The binder covers a mostly helical surface of a transposase IS200-like domain-containing protein from Planctomycetota. One stretch of this surface is rich in glutamines and acidic side chains, and beside it lie a tyrosine and two tryptophans. The binder is a helical minibinder of 68 residues. Every structure and outcome here is computed, with nothing measured in a lab.

Target sequence: MKPRRVDDAPYVHFVTLSCYHRRKLLTRDQPKRILLGVLADELERHQARCAGFVIMQDHVHILLWLPVIQQLSRFMQLWKGRSSRNIKNYFAESAPAYQSEISARDPIWQVRYYSFEIYSDQKLQEKLQYLHLNPVRAGLAKKAVDWRWSSARWYEQGRTVGVPISWVQ

Starting binder sequence: MIYISDKELKELEKLKDKIIKKHPELKQRLNYIFYLLKTKLEKVGNGYIIETEGFIAFLKKFIRIVNE

Folding the sequences together gives this model.
Amino acid sequence: MKPRRVDDAPYVHFVTLSCYHRRKLLTRDQPKRILLGVLADELERHQARCAGFVIMQDHVHILLWLPVIQQLSRFMQLWKGRSSRNIKNYFAESAPAYQSEISARDPIWQVRYYSFEIYSDQKLQEKLQYLHLNPVRAGLAKKAVDWRWSSARWYEQGRTVGVPISWVQ
Amino acid sequence: MIYISDKELKELEKLKDKIIKKHPELKQRLNYIFYLLKTKLEKVGNGYIIETEGFIAFLKKFIRIVNE
Repeated sequence: MKPRRVDDAPYVHFVTLSCYHRRKLLTRDQPKRILLGVLADELERHQARCAGFVIMQDHVHILLWLPVIQQLSRFMQLWKGRSSRNIKNYFAESAPAYQSEISARDPIWQVRYYSFEIYSDQKLQEKLQYLHLNPVRAGLAKKAVDWRWSSARWYEQGRTVGVPISWVQ
Repeated sequence: MIYISDKELKELEKLKDKIIKKHPELKQRLNYIFYLLKTKLEKVGNGYIIETEGFIAFLKKFIRIVNE
């Protein structure tokens, strides 16, 4: 995909980040809180916007706007690195039985993430619904708003969801 | 079941656009709930049908957004 100038067009990325070997490392609440807390901090540091997200048990989808072209890899490097360190510390401190089943040297995340750009409002809405319905399709919730770990509650109910949701107007 | 003509849906979209012009901060949430409404519409002739519960749910979200 050819890069665009910062001032010419929105740079919305649909990003999928998977846990190492598809392990269900995100089933507990605290790893998800860590992930969102680091995300909120990195959004502020990069003057980036999150248009939506869902945290599944073994992967995350996020709709991410970045104001500068070619910044996705740096953003992801920082978000992955900081969240991995803090989640590993949580496991080492608070989940010894689970820790014994994984090597302390194993990463939290797969090395690579999947991403593509979104160029239209219609596609943005389609991907928002896709990520909000993911827990329903997985049998984790009856309705999108019943899954606490996505942006669905912000869009449909005005509730806070652990990270600011916004878009560049 | 509720029937909504093509014309009525266009008028509803125009109302959304007018609200967004006055309150741009509502754009993302309004666009999304309208998208959700449209995914529940079934095409019938020159309009659409939707379950009454689905349309009421949309109205509740719409009212909540504009009253915040």

At the start, binder helix 2 supplies most of the interface. Its Q28 rests on target W167, R29 on target W154 and Y155, and Y32 on target L128, Q129, H132 and Y155. Further along, binder Y35 covers target Q125, E126 and Q129, and binder L36 meets target Q129 and E156. From helix 3, binder K61 forms a salt bridge with target E156, and binder R64 hydrogen-bonds to that residue's backbone. Each round is built on and compared with the baseline, meaning the best design so far. All swaps are in the binder.

Problem: In round 1, I65K puts a positive charge in place of a hydrophobic side chain in helix 3. What follows?

Solution: The prediction is about the same, so the baseline stays. Binder I65 only grazes target Y155, and the lysine finds no lasting partner. Binder R29 gains a hydrogen bond to the backbone of target Y155, while binder K61 and R64 let go of target E156 and Q157, respectively. These changes may offset one another.

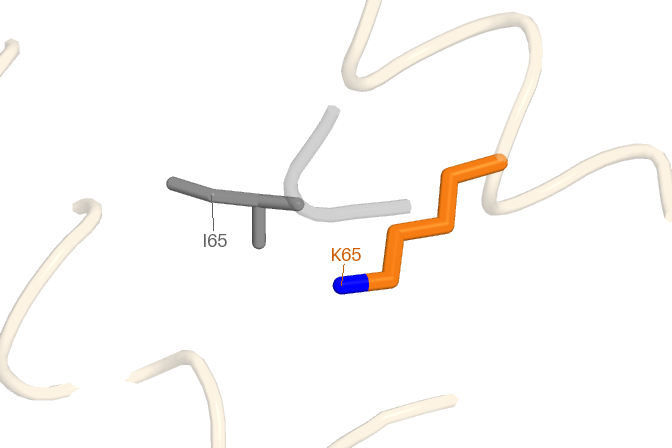
The I65K swap, with the old binder laid onto the new pose, the old side chain gray and the new one orange; target residues, blue in close-ups, are too distant to be drawn here. Here and below, any dashes link polar atoms that lie close in one sampled model; the text counts only contacts that most of the models share.

Problem: Round 2 shortens an amide side chain in helix 2 by one carbon, with Q28N. Does it matter?

Solution: The result is a large predicted loss, and the swap is dropped. Binder Q28 lies against target W167, whereas the variant cannot be placed on the target with confidence. Asparagine may bring its polar end too close to the backbone to offer the tryptophan a useful nonpolar surface.

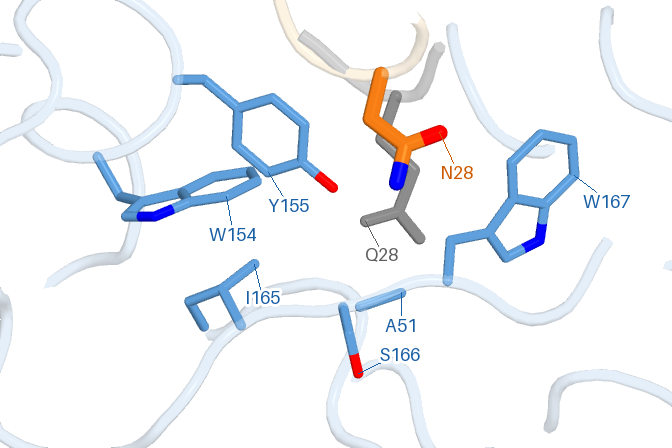
The Q28N swap, with target residues including W154, Y155 and W167.

Problem: What happens in round 3, when N31D turns an amide in helix 2 into an acid?

Solution: Predicted binding hardly moves, and the baseline is retained. Binder N31 sits at the fringe of target D121 and Q125. The aspartate brings a negative charge near the negative D121, while binder Q28 picks up contact with target W154. Any repulsion appears to be mild or compensated.

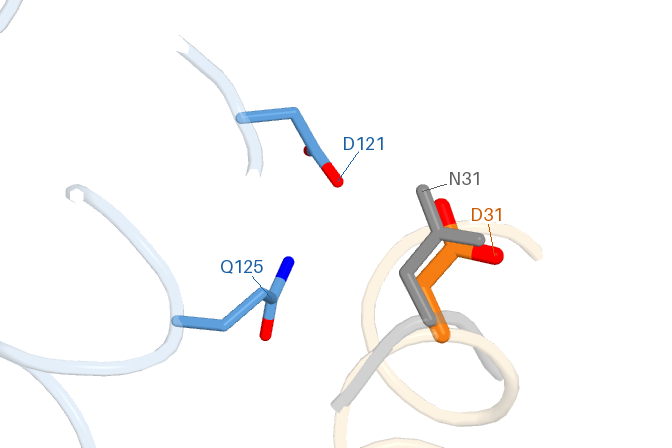
The N31D swap beside target D121 and Q125.

Problem: Round 4 trades an aromatic ring in helix 2 for a long, positive side chain. How does Y35R fare?

Solution: It brings a large predicted loss and is discarded. Binder Y35 lies across target Q125, E126 and Q129, and with arginine no reliable arrangement emerges. Although arginine could in principle pair with E126, this patch seems to prefer a compact ring to a flexible, charged chain.

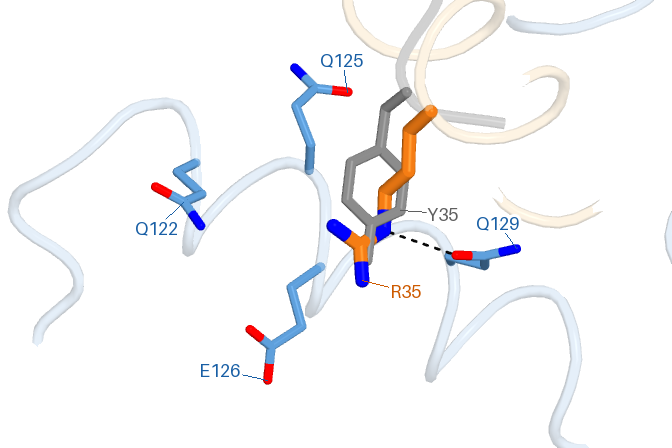
The Y35R swap, with target Q122, Q125, E126 and Q129.

Problem: Round 5 combines R29A, Y35L and L36F in helix 2 with K61D in helix 3. What is their joint effect?

Solution: Together they cause a large predicted loss, and none is kept. The variant has no dependable placement, so only the old contacts offer clues. R29A removes the side chain that lies on target W154 and Y155, Y35L takes the ring off target Q125, E126 and Q129, and L36F adds bulk by target Q129 and E156. K61D puts an acid where a lysine pairs with the acidic E156. Any of these could contribute.

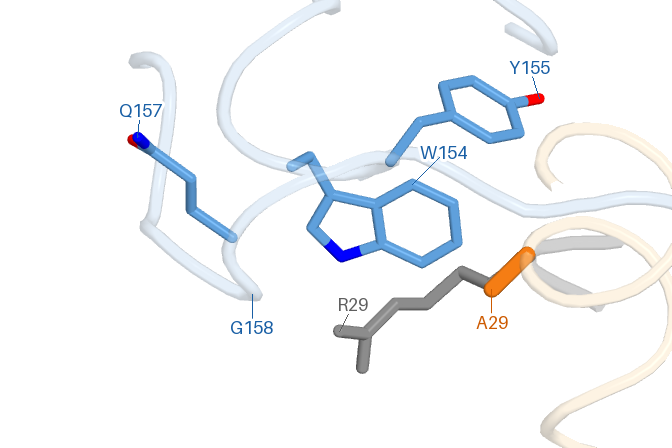
The R29A swap, with the variant laid onto the earlier design's pose near target W154, Y155, Q157 and G158.

Problem: In round 6, I65V keeps this helix 3 position hydrophobic but makes it smaller. What changes?

Solution: There is no clear predicted gain or loss, so isoleucine stays. Valine gives up the faint touch on target Y155. Elsewhere, binder Q28 gains packing and a hydrogen bond with Y155, and binder Y32 reaches target Q125. Since lysine is tolerated too, position 65 probably contributes little to the interface.

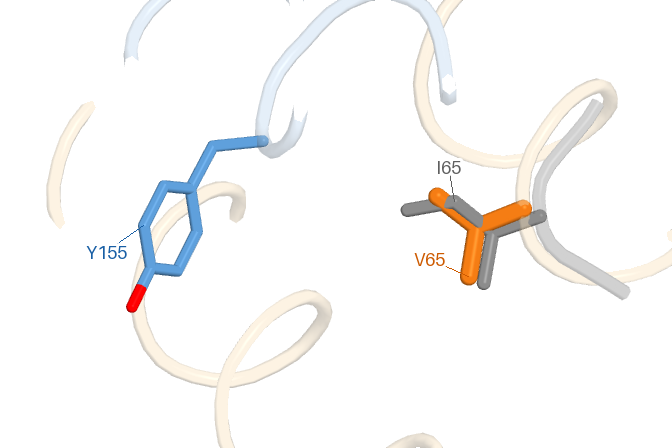
The I65V swap near target Y155.

Problem: Round 7 places a proline early in helix 2, with Q28P. How does the design respond?

Solution: This is a predicted gain, and the variant becomes the baseline. Binder P28 keeps the contact with target W167 and adds target W154, although binder R29 loses its hydrogen bond to the W154 backbone. Proline's nonpolar ring often sits well against aromatic rings, and helices tolerate it best near their start. A preference for nonpolar surface here would fit both this gain and the loss with asparagine.

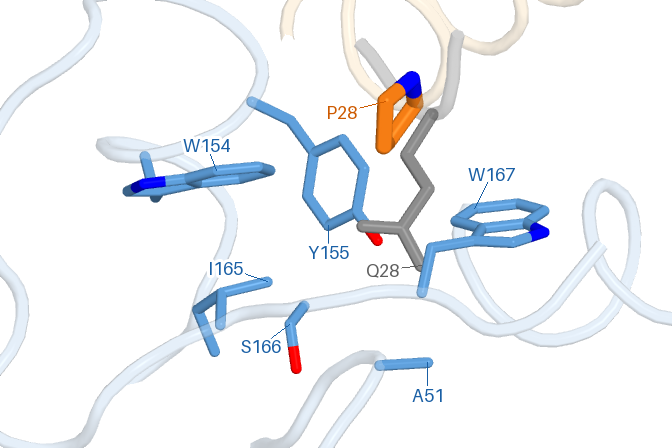
The Q28P swap, with target residues including W154, Y155 and W167.

Problem: What does I33E, a change from hydrophobic to acidic in helix 2, do in round 8?

Solution: A large predicted loss rules it out. Binder I33 only brushes target Y155, and the variant's position on the target is uncertain, so lost contact alone explains little. Glutamate may be repelled by nearby target E156, or the isoleucine may help hold the binder's own helices together.

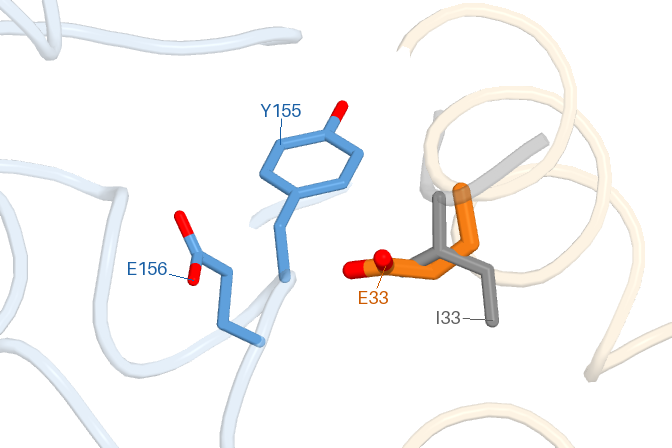
The I33E swap, with target Y155 and E156.

Problem: Round 9 sets a second proline beside the first in helix 2. What comes of R29P?

Solution: The predicted loss is large, and arginine stays. Binder R29 lies on target W154 and Y155, but the proline meets target W167 instead, and the whole binder shifts. Binder P28 leaves target W154, and binder Y35 leaves target Q125 and E126. New contacts, including a salt bridge from binder K40 to target E156, do not make up for this. The arginine's long reach may be what keeps the helix aligned.

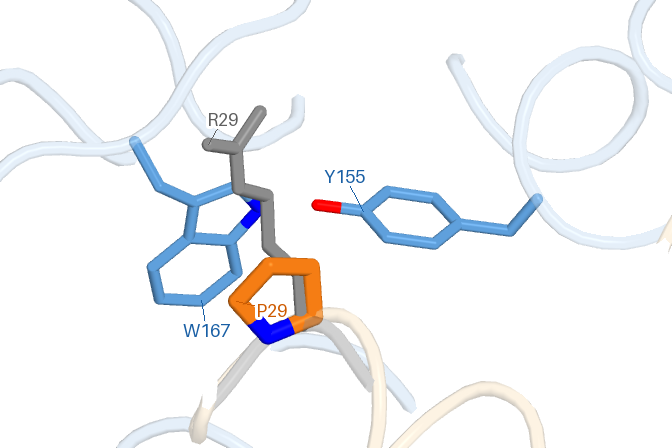
The R29P swap near target Y155 and W167, with the old binder laid onto the new pose.

Problem: Round 10 makes K27N, Y32F and Y35L in helix 2, plus R64L in helix 3. How does the set compare with the baseline?

Solution: It shows a large predicted loss and is set aside. In the baseline, binder K27 hydrogen-bonds to target Q169, binder Y32 to target H132, and binder R64 to the backbone of target Q157. The swaps shorten the first side chain, strip the bonding groups from the other two, and remove the ring at position 35. No trustworthy complex results, and the cause cannot be isolated. Y35L also appears in round 5, but again among other swaps.

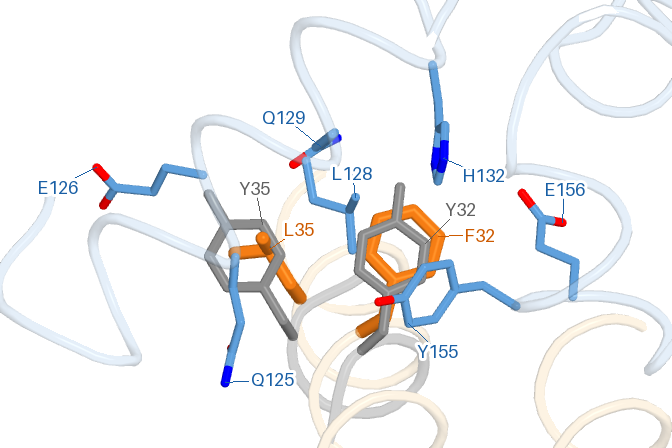
The Y32F and Y35L swaps, with target residues including Q125, Q129, H132 and Y155.

Problem: In round 11, Y35H offers a smaller, nitrogen-containing ring in helix 2. What is the outcome?

Solution: The prediction holds level, so the baseline keeps tyrosine. Binder H35 covers the same target residues, Q125, E126 and Q129, and adds a hydrogen bond to Q129. Set against the arginine result, this suggests that a flat ring is what counts, and that an extra hydrogen bond need not bring a gain.

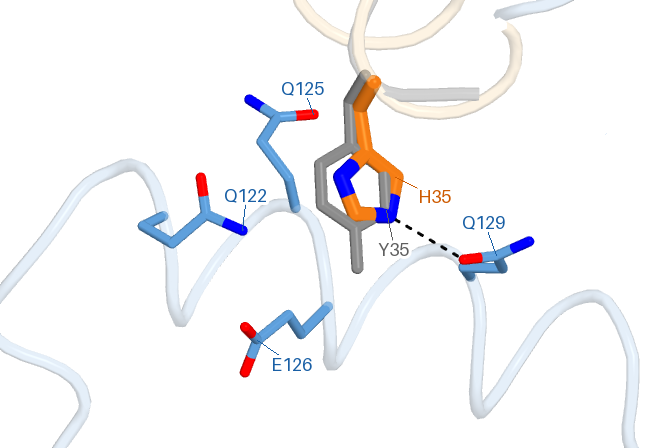
The Y35H swap, with target Q122, Q125, E126 and Q129.

Problem: Round 12 tries a hydrophobic, helix-friendly residue in helix 2. How does R29L turn out?

Solution: It produces a large predicted loss and is not adopted. Binder R29 spans target W154 and Y155, while the leucine variant settles into no convincing position. Because leucine suits helices, backbone strain from proline is unlikely to be the whole story at this site. Arginine's length and polar tip both plausibly matter.

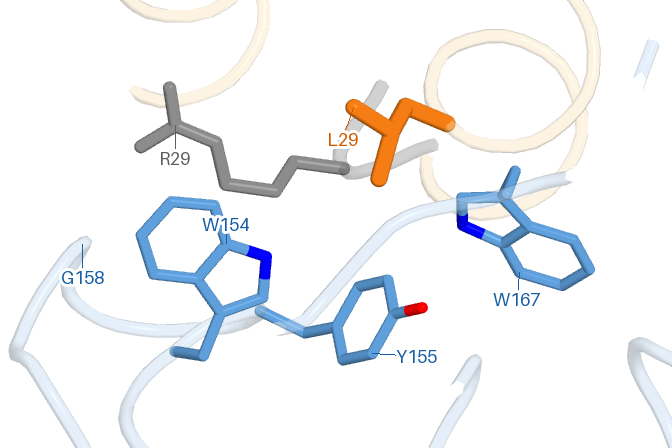
The R29L swap, with target W154, Y155, G158 and W167.

Problem: What is the effect of reversing a charge in helix 3, with K60E, in round 13?

Solution: A predicted gain makes this the new baseline. Neither lysine nor glutamate here keeps any contact with the target, but binder R29 now hydrogen-bonds to the backbones of target W154 and Y155. The effect is presumably indirect, perhaps through a better balance of charge on a lysine-rich helix.

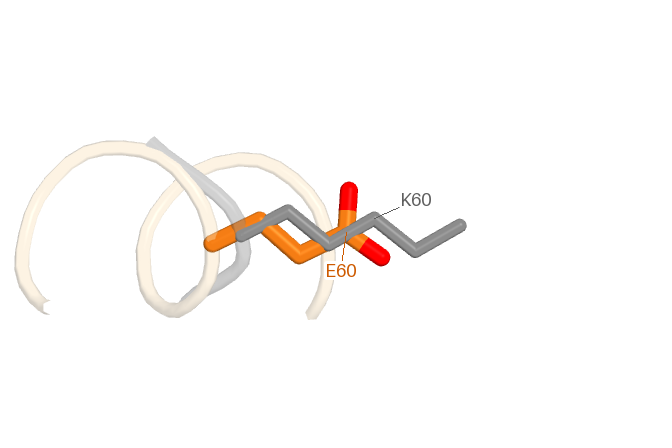
The K60E swap, with no target residue near enough to be drawn.

Problem: Round 14 applies the same reversal to helix 1. What does K7E do?

Solution: The outcome is a predicted loss, so lysine is retained. Binder position 7 stays clear of the target with either side chain, and the contacts do not explain the result. Adding negative charge is evidently no general recipe.

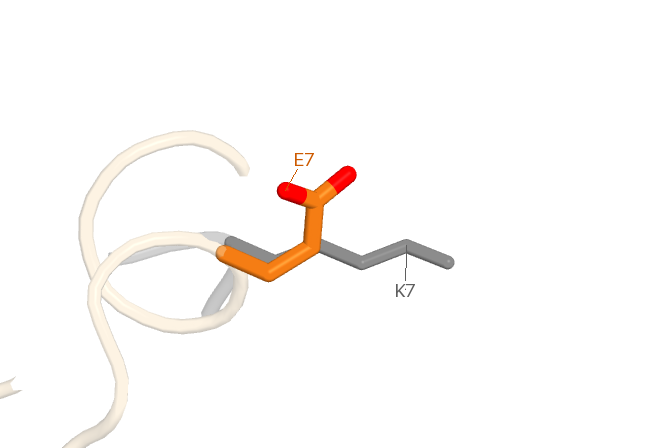
The K7E swap, with no target residue in drawing range.

Problem: In round 15, E8Q neutralizes an acid in helix 1. Where does that leave the design?

Solution: It gives a predicted gain and joins the baseline. Neither binder E8 nor Q8 has a lasting partner on the target, so again the contacts offer no explanation. This round and the previous one could reflect a preference for less negative charge in this part of helix 1.

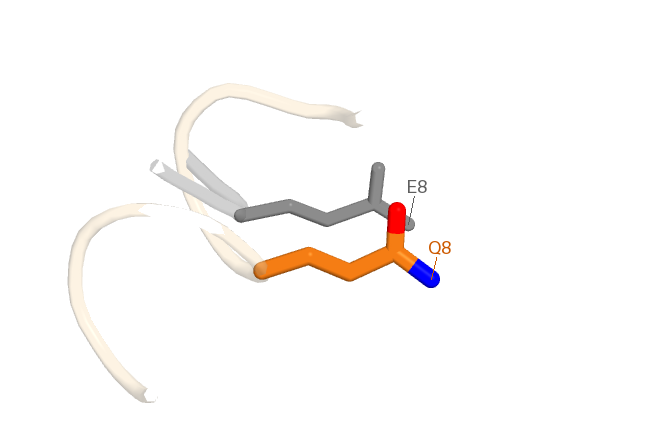
The E8Q swap, with no target residue close enough to appear.

Problem: Round 16 brings together L26K, Y35H and K40A in helix 2 and I63E in helix 3. What do they do as a group?

Solution: The group yields a predicted gain, and all four swaps are carried forward. Only binder H35 steadily touches the target, keeping the tyrosine's partners and adding a hydrogen bond to target Q129. The backbone of binder Y32 gains a hydrogen bond to target Q125, while binder R64 slips off target Q157. Y35H alone makes no clear difference in round 11, so the gain may depend on the other swaps or on the combination.

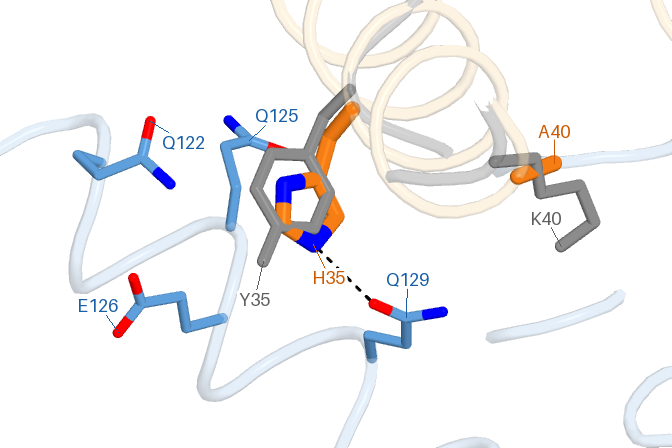
The Y35H and K40A swaps, with target Q122, Q125, E126 and Q129.

The round 16 design is the best overall, with a large predicted gain over the start and a confidently modelled interface. It carries E8Q, L26K, Q28P, Y35H, K40A, K60E and I63E.

Final binder sequence: MIYISDKQLKELEKLKDKIIKKHPEKKPRLNYIFHLLKTALEKVGNGYIIETEGFIAFLEKFERIVNE

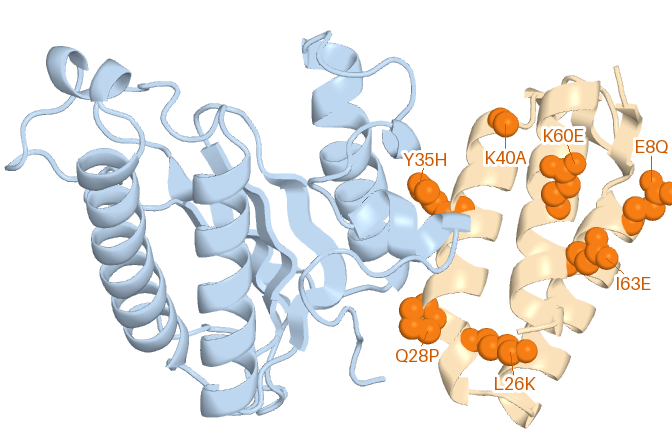
The whole final complex, with the target pale blue, the binder pale orange and the side chains that differ from the start shown as orange spheres.

Against this target, the predictions favor an interface carried by binder positions 28, 29, 32, 35 and 36, along one face of helix 2. They favor proline at 28 against target W154, and arginine at 29 to lie on target W154 and Y155 and bond to their backbones. Position 35 does best with an aromatic ring, tyrosine or histidine, over target Q125, E126 and Q129. The best design also keeps binder Y32 bonded to target H132, binder L36 against target Q129 and E156, and binder K61 from helix 3 paired with E156, though none of these three is tested alone.

The predictions disfavor asparagine at binder position 28, proline or leucine at 29, glutamate in place of the hydrophobic residue at 33, and arginine at 35. Positions 31 and 65 tolerate the swaps tried. Charge changes away from the interface can move predicted binding either way, so each is best judged separately.